# Tuning a minibinder against archaeal Pcc1

The target is Pcc1, a small archaeal protein annotated as a transcription factor. Its binding site combines an exposed β-strand edge with the helices beside it.

Target sequence: MAQVTISIEFSTEPDKASSLLNSLKPETDSIKSKRSKASIEKRGGEVSVKLEADDITAARAAANTVIRLLNVSMATMEVLENV

The starting 94-residue minibinder: NKTLLQLGDFYLEKDEDDDKKTLVFYGKVNDISAYLEVEQPLDGDEDEFELFFEINSKDLTIGLEEEKPKDLEEVLEFIEFFIDLIEKLIKMLQ

The two are predicted to dock like this:
Amino acid sequence: MAQVTISIEFSTEPDKASSLLNSLKPETDSIKSKRSKASIEKRGGEVSVKLEADDITAARAAANTVIRLLNVSMATMEVLENV
Amino acid sequence: NKTLLQLGDFYLEKDEDDDKKTLVFYGKVNDISAYLEVEQPLDGDEDEFELFFEINSKDLTIGLEEEKPKDLEEVLEFIEFFIDLIEKLIKMLQ
């Protein structure tokens, strides 16, 4: 079966993008050792996550993890900026 | 030969030409737009489907690169995944 590939792209301000990359990278690196792999990169204000999974079930799990972490990271950065 | 159906906030289009059948799901819910396409070549040598989707909101895009599901069951699994992602994004953005 061909590998399932998901792209998740988020656009924000460059400083926030750097913070987001630092928050997400340890978790995306931890996906690496299962039926899926994740890579993350930043270009200015855009953060891109690429997920590669053996099947749709693994792709679903990895995507859900990244989306959850993105939501938490964005909420955390918003709180810190207002301090 | 194009057919358009409306399913709540989504449209379903079916089309067929000499080379392929195409099925498209698309629509917009709140600030989330979504598009899924599946094609089936009519060539007698191929029984493969080609499927991709993209879901967009203001700052977030989720895309599935073109896949080749081997049968209808896998196509339906990708469609279910697409719907689940839309539901999750709706919850996340509320």

Binder residues 59 to 67 run along the target's edge strand, pairing backbone to backbone, while a binder helix lies against the target's helices. Each round mutates the parent, the best binder so far, and is compared with it. All structures and effects on binding here are a prediction model's presumably reasonable guesses, not measurements.

## Round 1: Ile62Asp

Binder Ile62 sits mid-strand against target Ile8 and Ile67. What happens when it becomes aspartate?

Predicted affinity decreases sharply, and no reliable pose emerges. Burying a charge between two hydrophobic side chains is probably too costly. The parent stays.

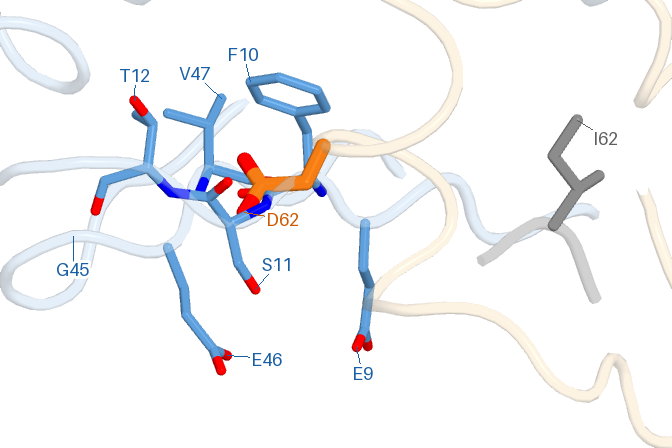
Ile62Asp overlaid on the parent's pose, with the old side chain gray, the new one orange and target residues, including Glu9, Phe10 and Ser11, blue. Throughout, dashed lines are the polar contacts of just the one model drawn; the text goes by what most predictions agree on, which may be fewer bonds.

## Round 2: Glu65Asp and Glu74Ile

Binder Glu65 touches target Thr5 and pairs with its backbone, while helical Glu74 has no steady partner. How do aspartate and isoleucine fare in their places?

The pair is predicted to be very damaging and is dropped. The model cannot place this binder with confidence. Aspartate is a poor strand former, which may matter, but either mutation could be responsible.

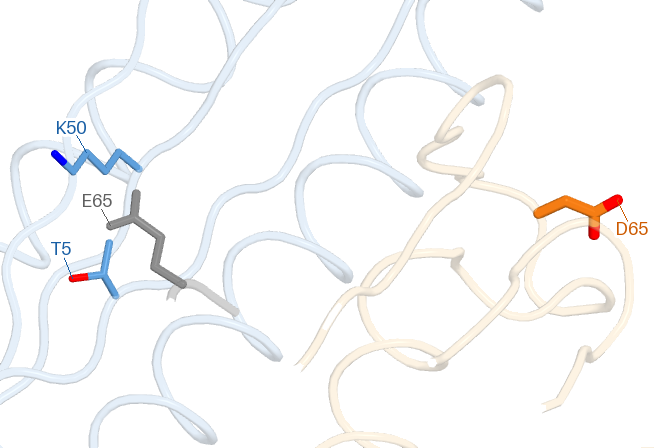
Glu65Asp overlaid on the parent's pose, near target Thr5 and Lys50.

## Round 3: Asp59Asn and Gly63Thr

Binder Asp59, in a loop, touches target Phe10 and pairs with the backbone of Ser11. Binder Gly63 hydrogen-bonds with target Ser7. What follows from removing a charge at one and adding a side chain at the other?

Predicted affinity increases, and this variant becomes the parent. Asn59 keeps the old contacts, and Thr63 keeps the backbone pairing while losing a further bond to target Ser7. Threonine favors strands far more than glycine and may steady this one, though neither mutation can be credited alone.

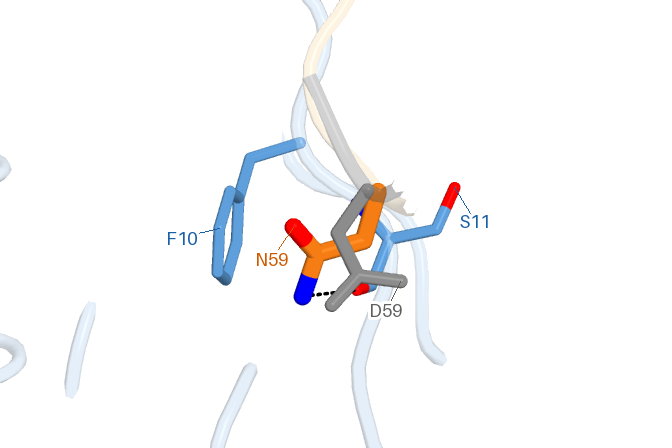
Asp59Asn beside target Phe10 and Ser11.

## Round 4: Phe78His

On the binder helix, Phe78 lies against target Val4 and Ile56. What does a smaller, more polar ring do here?

It is predicted to be advantageous, so His78 joins the parent. Histidine touches only target Ile56, but the binder strand adjusts: Leu64 now reaches target Val4 and Ile56, and Glu66 meets Val4, while Glu65 and Glu67 give up some contacts. The smaller ring may leave room for Leu64 to settle in.

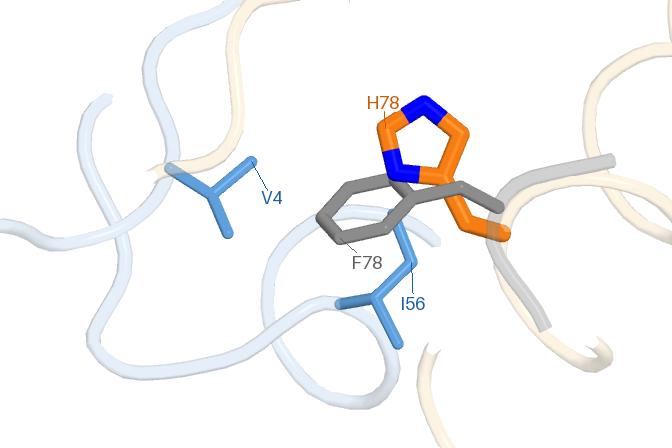
Phe78His with target Val4 and Ile56.

## Round 5: Leu64Gln

Binder Leu64 now nestles among target Val4, Ile6 and Ile56. Can glutamine do the same job?

Predicted affinity decreases, so leucine stays. Gln64 still touches target Val4 and Ile6 but loses Ile56, and binder Glu67 no longer pairs with target Gln3. A polar amide seems a poor match for this hydrophobic cluster.

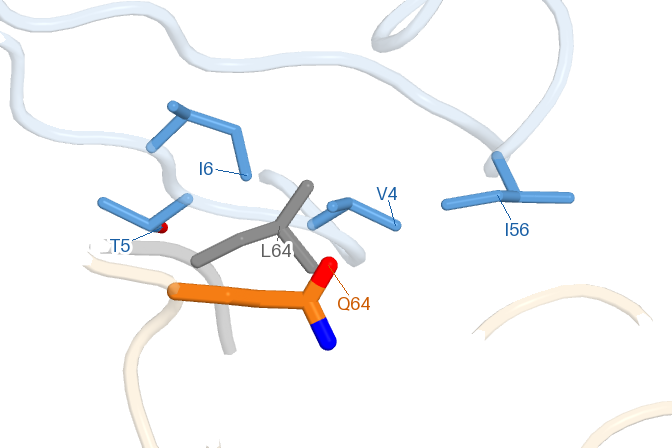
Leu64Gln among target Val4, Thr5, Ile6 and Ile56.

## Round 6: Thr61Ser and Ile62Val

Binder Thr61 pairs with the backbone of target Glu9, and Ile62 contacts target Ile8 and Ile67. What if each loses one carbon?

The pair is predicted to be tolerated, without displacing the parent. Ser61 keeps the pairing, and Val62 touches only target Ile8. Binder Leu60 loses target Leu70, but binder Leu85 picks up target Ile67, perhaps compensating.

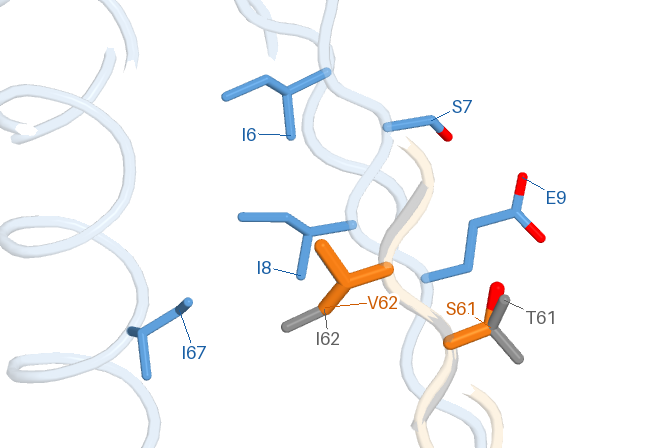
Ile62Val and Thr61Ser near target Ile8, Glu9 and Ile67.

## Round 7: Thr63Trp

Binder Thr63 meets target Ser7 through its backbone. How does a large aromatic side chain fare there?

The mutation is predicted to be damaging and is discarded. Trp63 keeps the pairing and adds contact with target Ser7 and Glu9, yet binder Leu64 loses target Val4 and Ile56. The ring may trade useful hydrophobic packing next door for less valuable contact with polar residues.

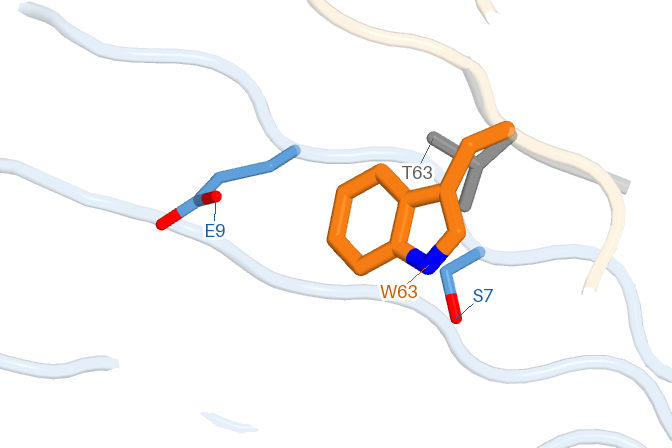
Thr63Trp beside target Ser7 and Glu9.

## Round 8: Thr61Ser

What does serine do on its own at binder Thr61, the backbone partner of target Glu9?

Predicted affinity is essentially unchanged, and the parent stands. The pairing survives, although binder Leu60 again loses target Leu70. Backbone hydrogen bonds do not need threonine's methyl group, which probably explains the indifference.

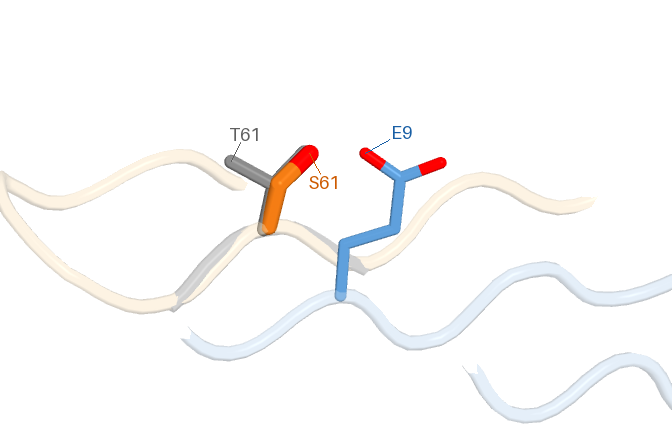
Thr61Ser opposite target Glu9.

## Round 9: Leu60Ser

Binder Leu60 bridges target Phe10 on the strand and Leu70 on a helix. Is serine enough here?

Predicted affinity decreases steeply, with no dependable pose, so Leu60 remains. A small hydroxyl-bearing side chain presumably leaves this hydrophobic space unfilled.

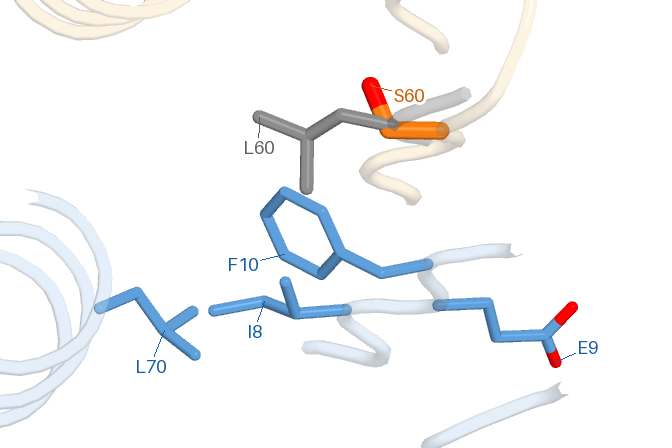
Leu60Ser near target Ile8, Phe10 and Leu70.

## Round 10: Ile62Val

Binder Ile62 touches target Ile8 and Ile67. What happens when valine is the only change?

It is predicted to be tolerated but is not carried forward. Val62 holds target Ile8 and lets go of Ile67, and binder Leu60 loses target Leu70. Set beside aspartate in round 1, this suggests that hydrophobic character matters more here than exact length.

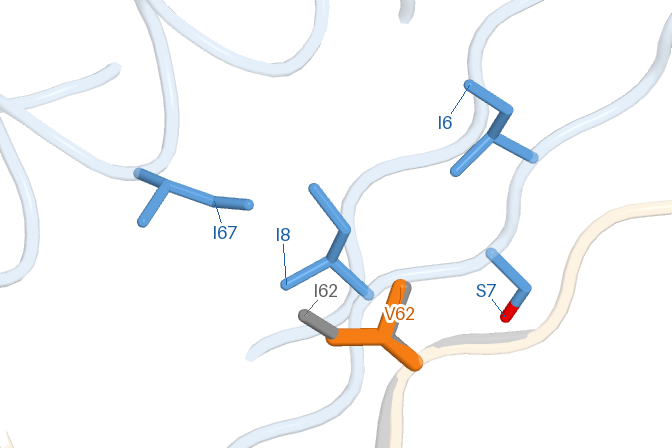
Ile62Val with target Ile8 and Ile67 nearby.

## Round 11: Leu60Ile and Thr61Ser

Binder Leu60 contacts target Phe10 and Leu70, and Thr61 pairs with target Glu9. How does leucine's isomer fare alongside serine?

Predicted affinity decreases, leaving the parent in place. Ser61 still pairs, Ile60 touches only target Phe10, and binder Leu64 and Glu74 lose contacts with target Ile56. Since Thr61Ser alone is neutral, Leu60Ile is the likelier cause. Tolerated variants also lose target Leu70, so the trouble may instead be isoleucine's branch near the backbone shifting the wider fit.

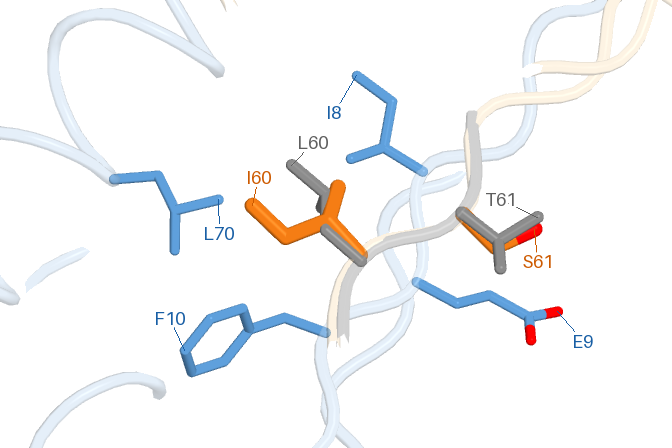
Leu60Ile and Thr61Ser near target Glu9, Phe10 and Leu70.

## Round 12: Leu51Lys and Leu60Ile

Binder Leu51, on a neighboring strand, has no steady target contact, while Leu60 touches target Phe10 and Leu70. What do lysine and isoleucine do together?

They are predicted to be severely damaging and are not kept. Ile60 again reaches only target Phe10, while binder Ile62 loses target Ile67 and Leu64 loses target Ile56. Lys51 stays clear of the target. The drop exceeds that of round 11, so lysine may disturb the binder's own packing.

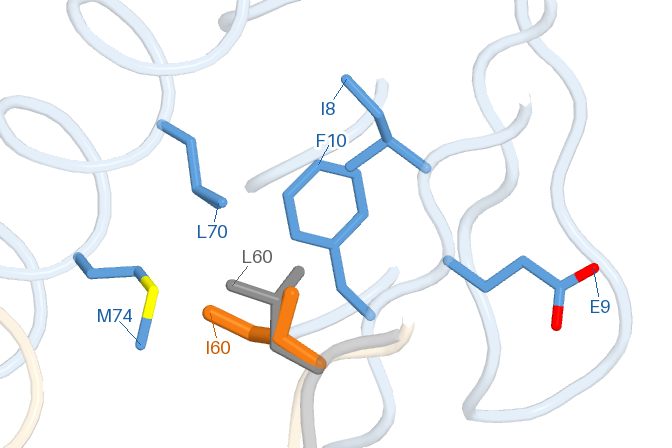
Leu60Ile near target Phe10, Leu70 and Met74.

## Round 13: Leu60Glu and Phe81His

Binder Leu60 lies against target Phe10 and Leu70, and helical Phe81 against target Arg60. What if both become more polar?

Predicted affinity decreases greatly, no convincing pose is found, and the parent is retained. A charge at hydrophobic position 60 is a plausible cause, given round 9, but histidine's share cannot be separated.

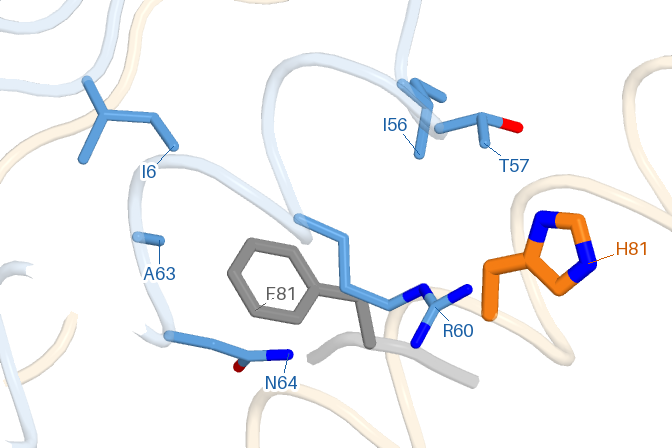
Phe81His overlaid among target Ile56, Arg60, Ala63 and Asn64.

## Round 14: Glu77Lys and Lys88Glu

Binder Glu77 touches target Ile56 and Thr57 and hydrogen-bonds to the latter, while Lys88 only grazes target Asn64. What comes of swapping their charges?

The swap is predicted to be damaging and is set aside. Lys77 keeps target Ile56 but loses Thr57, Glu88 merely brushes target Ile67, and binder Leu64 slips off target Val4 and Ile56. The lost hydrogen bond, or a positive charge near target Arg60, could be responsible, though neither mutation is tested alone.

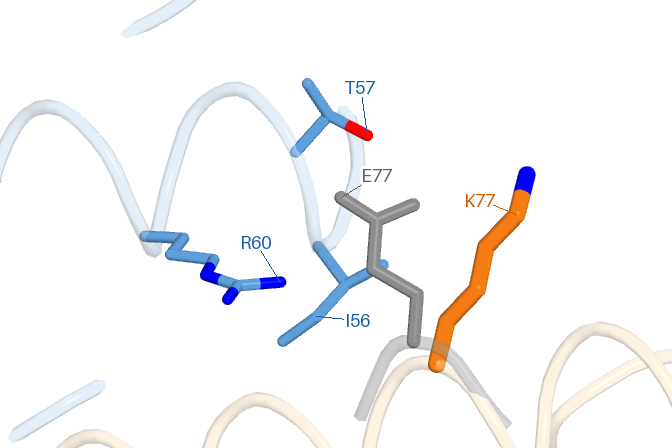
Glu77Lys near target Ile56, Thr57 and Arg60.

## Round 15: Thr61Ser and Phe81Ala

Binder Thr61 pairs with target Glu9, and Phe81 rests on target Arg60. What is the effect of shrinking both?

Predicted affinity decreases, so the parent continues. Ser61 keeps its pairing and Ala81 touches target Ile56 and Arg60, but binder Leu64 and Glu66 lose target Val4. With Thr61Ser neutral alone, the missing ring is the likely cause, perhaps because its bulk fills space between helix and target.

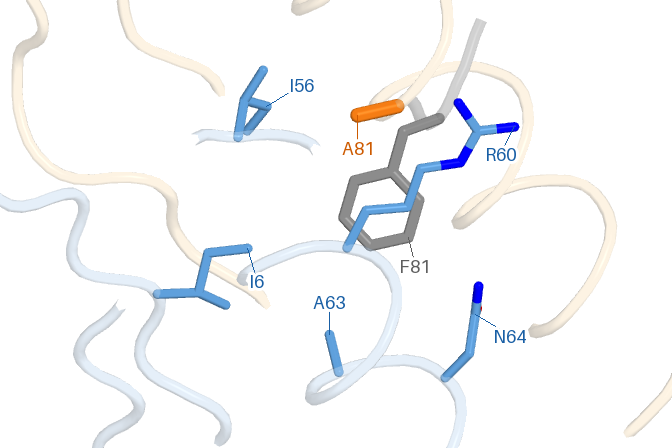
Phe81Ala near target Ile6, Ile56 and Arg60.

## Round 16: Leu64Thr and Glu74Tyr

Binder Leu64 contacts target Val4, Ile6 and Ile56. In the current parent, Glu74 also touches target Ile56 and hydrogen-bonds to its backbone. How do threonine and tyrosine compare?

This combination is predicted to be highly damaging and is dropped. Thr64 only skims target Thr5 and Ile6, and Tyr74 finds no steady partner. Both positions let go of target Ile56, so either may contribute. Like glutamine, threonine probably serves the hydrophobic cluster less well than leucine.

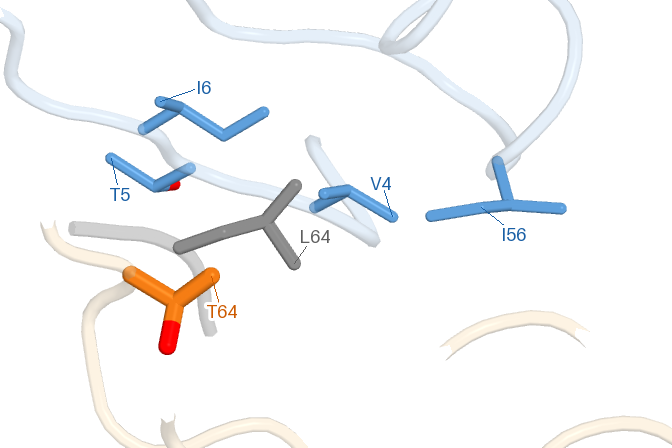
Leu64Thr with target Val4, Thr5, Ile6 and Ile56.

## Round 17: Gln6Glu

Binder Gln6, on the first strand, makes no lasting target contact. Does a negative charge there matter?

Predicted affinity stays about level, and the parent is unchanged. Glu6 also makes no steady contact, so the charge is probably too remote to count.

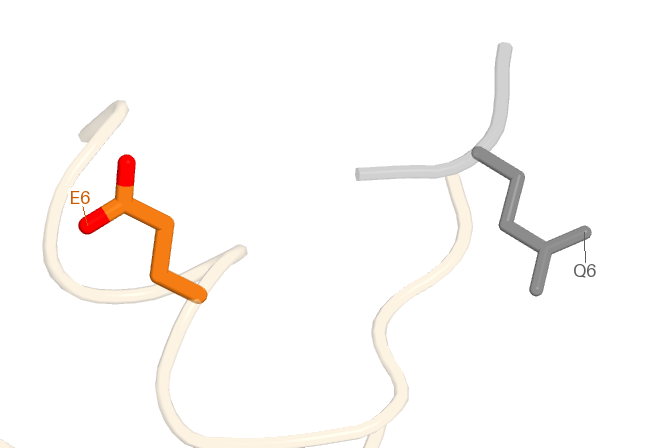
Gln6Glu, with the parent laid onto the new pose and no target residue close enough to draw.

## Round 18: Val38Ile

Binder Val38 lies on another strand outside the interface. What does an extra carbon do?

The mutation is predicted to be tolerated, with no gain to carry forward. Ile38 stays off the target, and the fold presumably accommodates so similar a residue.

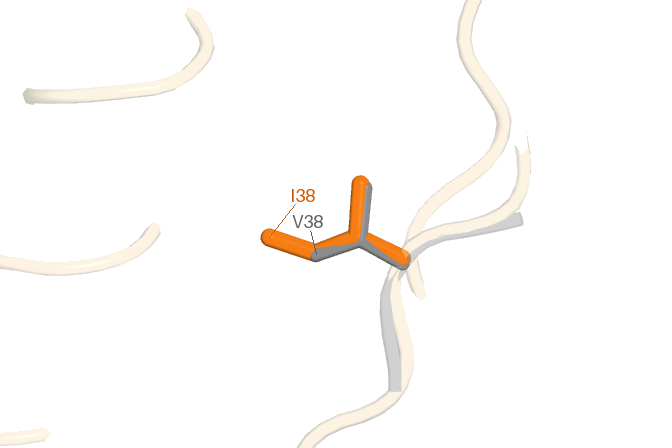
Val38Ile, with no target residue in drawing range.

## Round 19: Asn56Ala

Binder Asn56 lies just before the loop leading into the pairing strand, without a steady target contact. What if it becomes alanine?

Predicted affinity hardly moves, and the parent holds. Ala56 has no steady partner either, suggesting that the amide is dispensable.

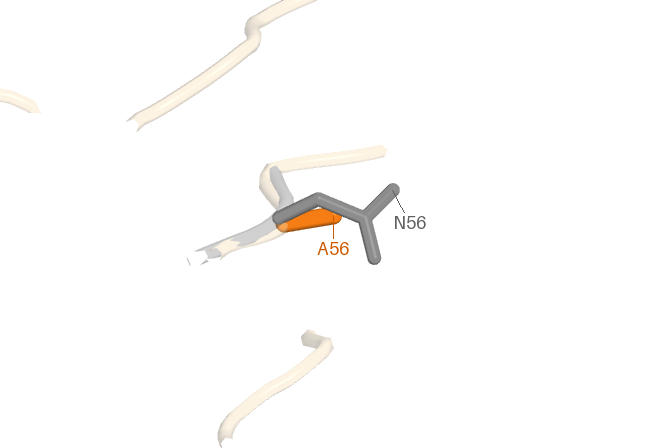
Asn56Ala, with no target residue near enough to show.

## The resulting design

The best design is the round 4 variant, carrying Asp59Asn, Gly63Thr and Phe78His. Its predicted affinity is far higher than the starting binder's, and its interface is modelled with confidence.

Its sequence: NKTLLQLGDFYLEKDEDDDKKTLVFYGKVNDISAYLEVEQPLDGDEDEFELFFEINSKNLTITLEEEKPKDLEEVLEHIEFFIDLIEKLIKMLQ

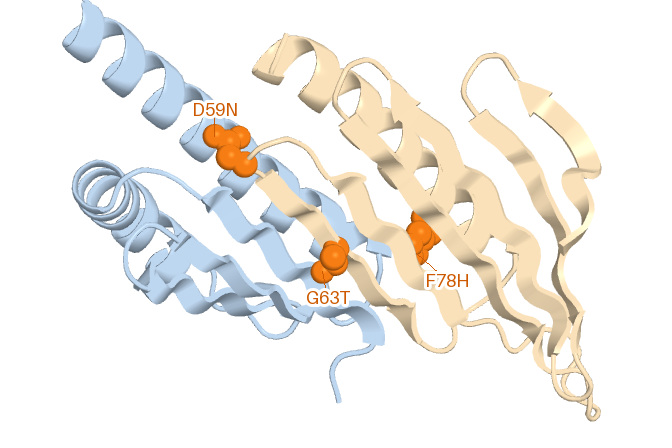
The final complex, with the target pale blue, the binder pale orange and side chains that differ from the start as orange spheres.

## What Pcc1 wants from a binder

The predictions favor a binder strand that pairs with target Gln3, Thr5, Ser7, Glu9 and Ser11 and presents hydrophobic side chains in between. The preferred choices are leucine at 60 for target Phe10 and Leu70, isoleucine or valine at 62 for target Ile8, and leucine at 64 for target Val4, Ile6 and Ile56. Binder position 61 accepts threonine or serine, and Asn59 with Thr63 is favored as a pair.

On the binder helix, the predictions prefer histidine to phenylalanine at 78, and phenylalanine to alanine at 81. The best model also has binder Glu74 and Glu77 hydrogen-bonding to target Ile56 and Thr57, Glu80 and Asp84 forming salt bridges with target Arg60, and Met92 lying against target Leu70, Asn71 and Met74, although none of these is tested singly.

The predictions disfavor polar or charged side chains at binder positions 60, 62 and 64, isoleucine at 60, tryptophan at 63, and the combined charge swap at 77 and 88. Mild changes away from the interface offer no predicted gain.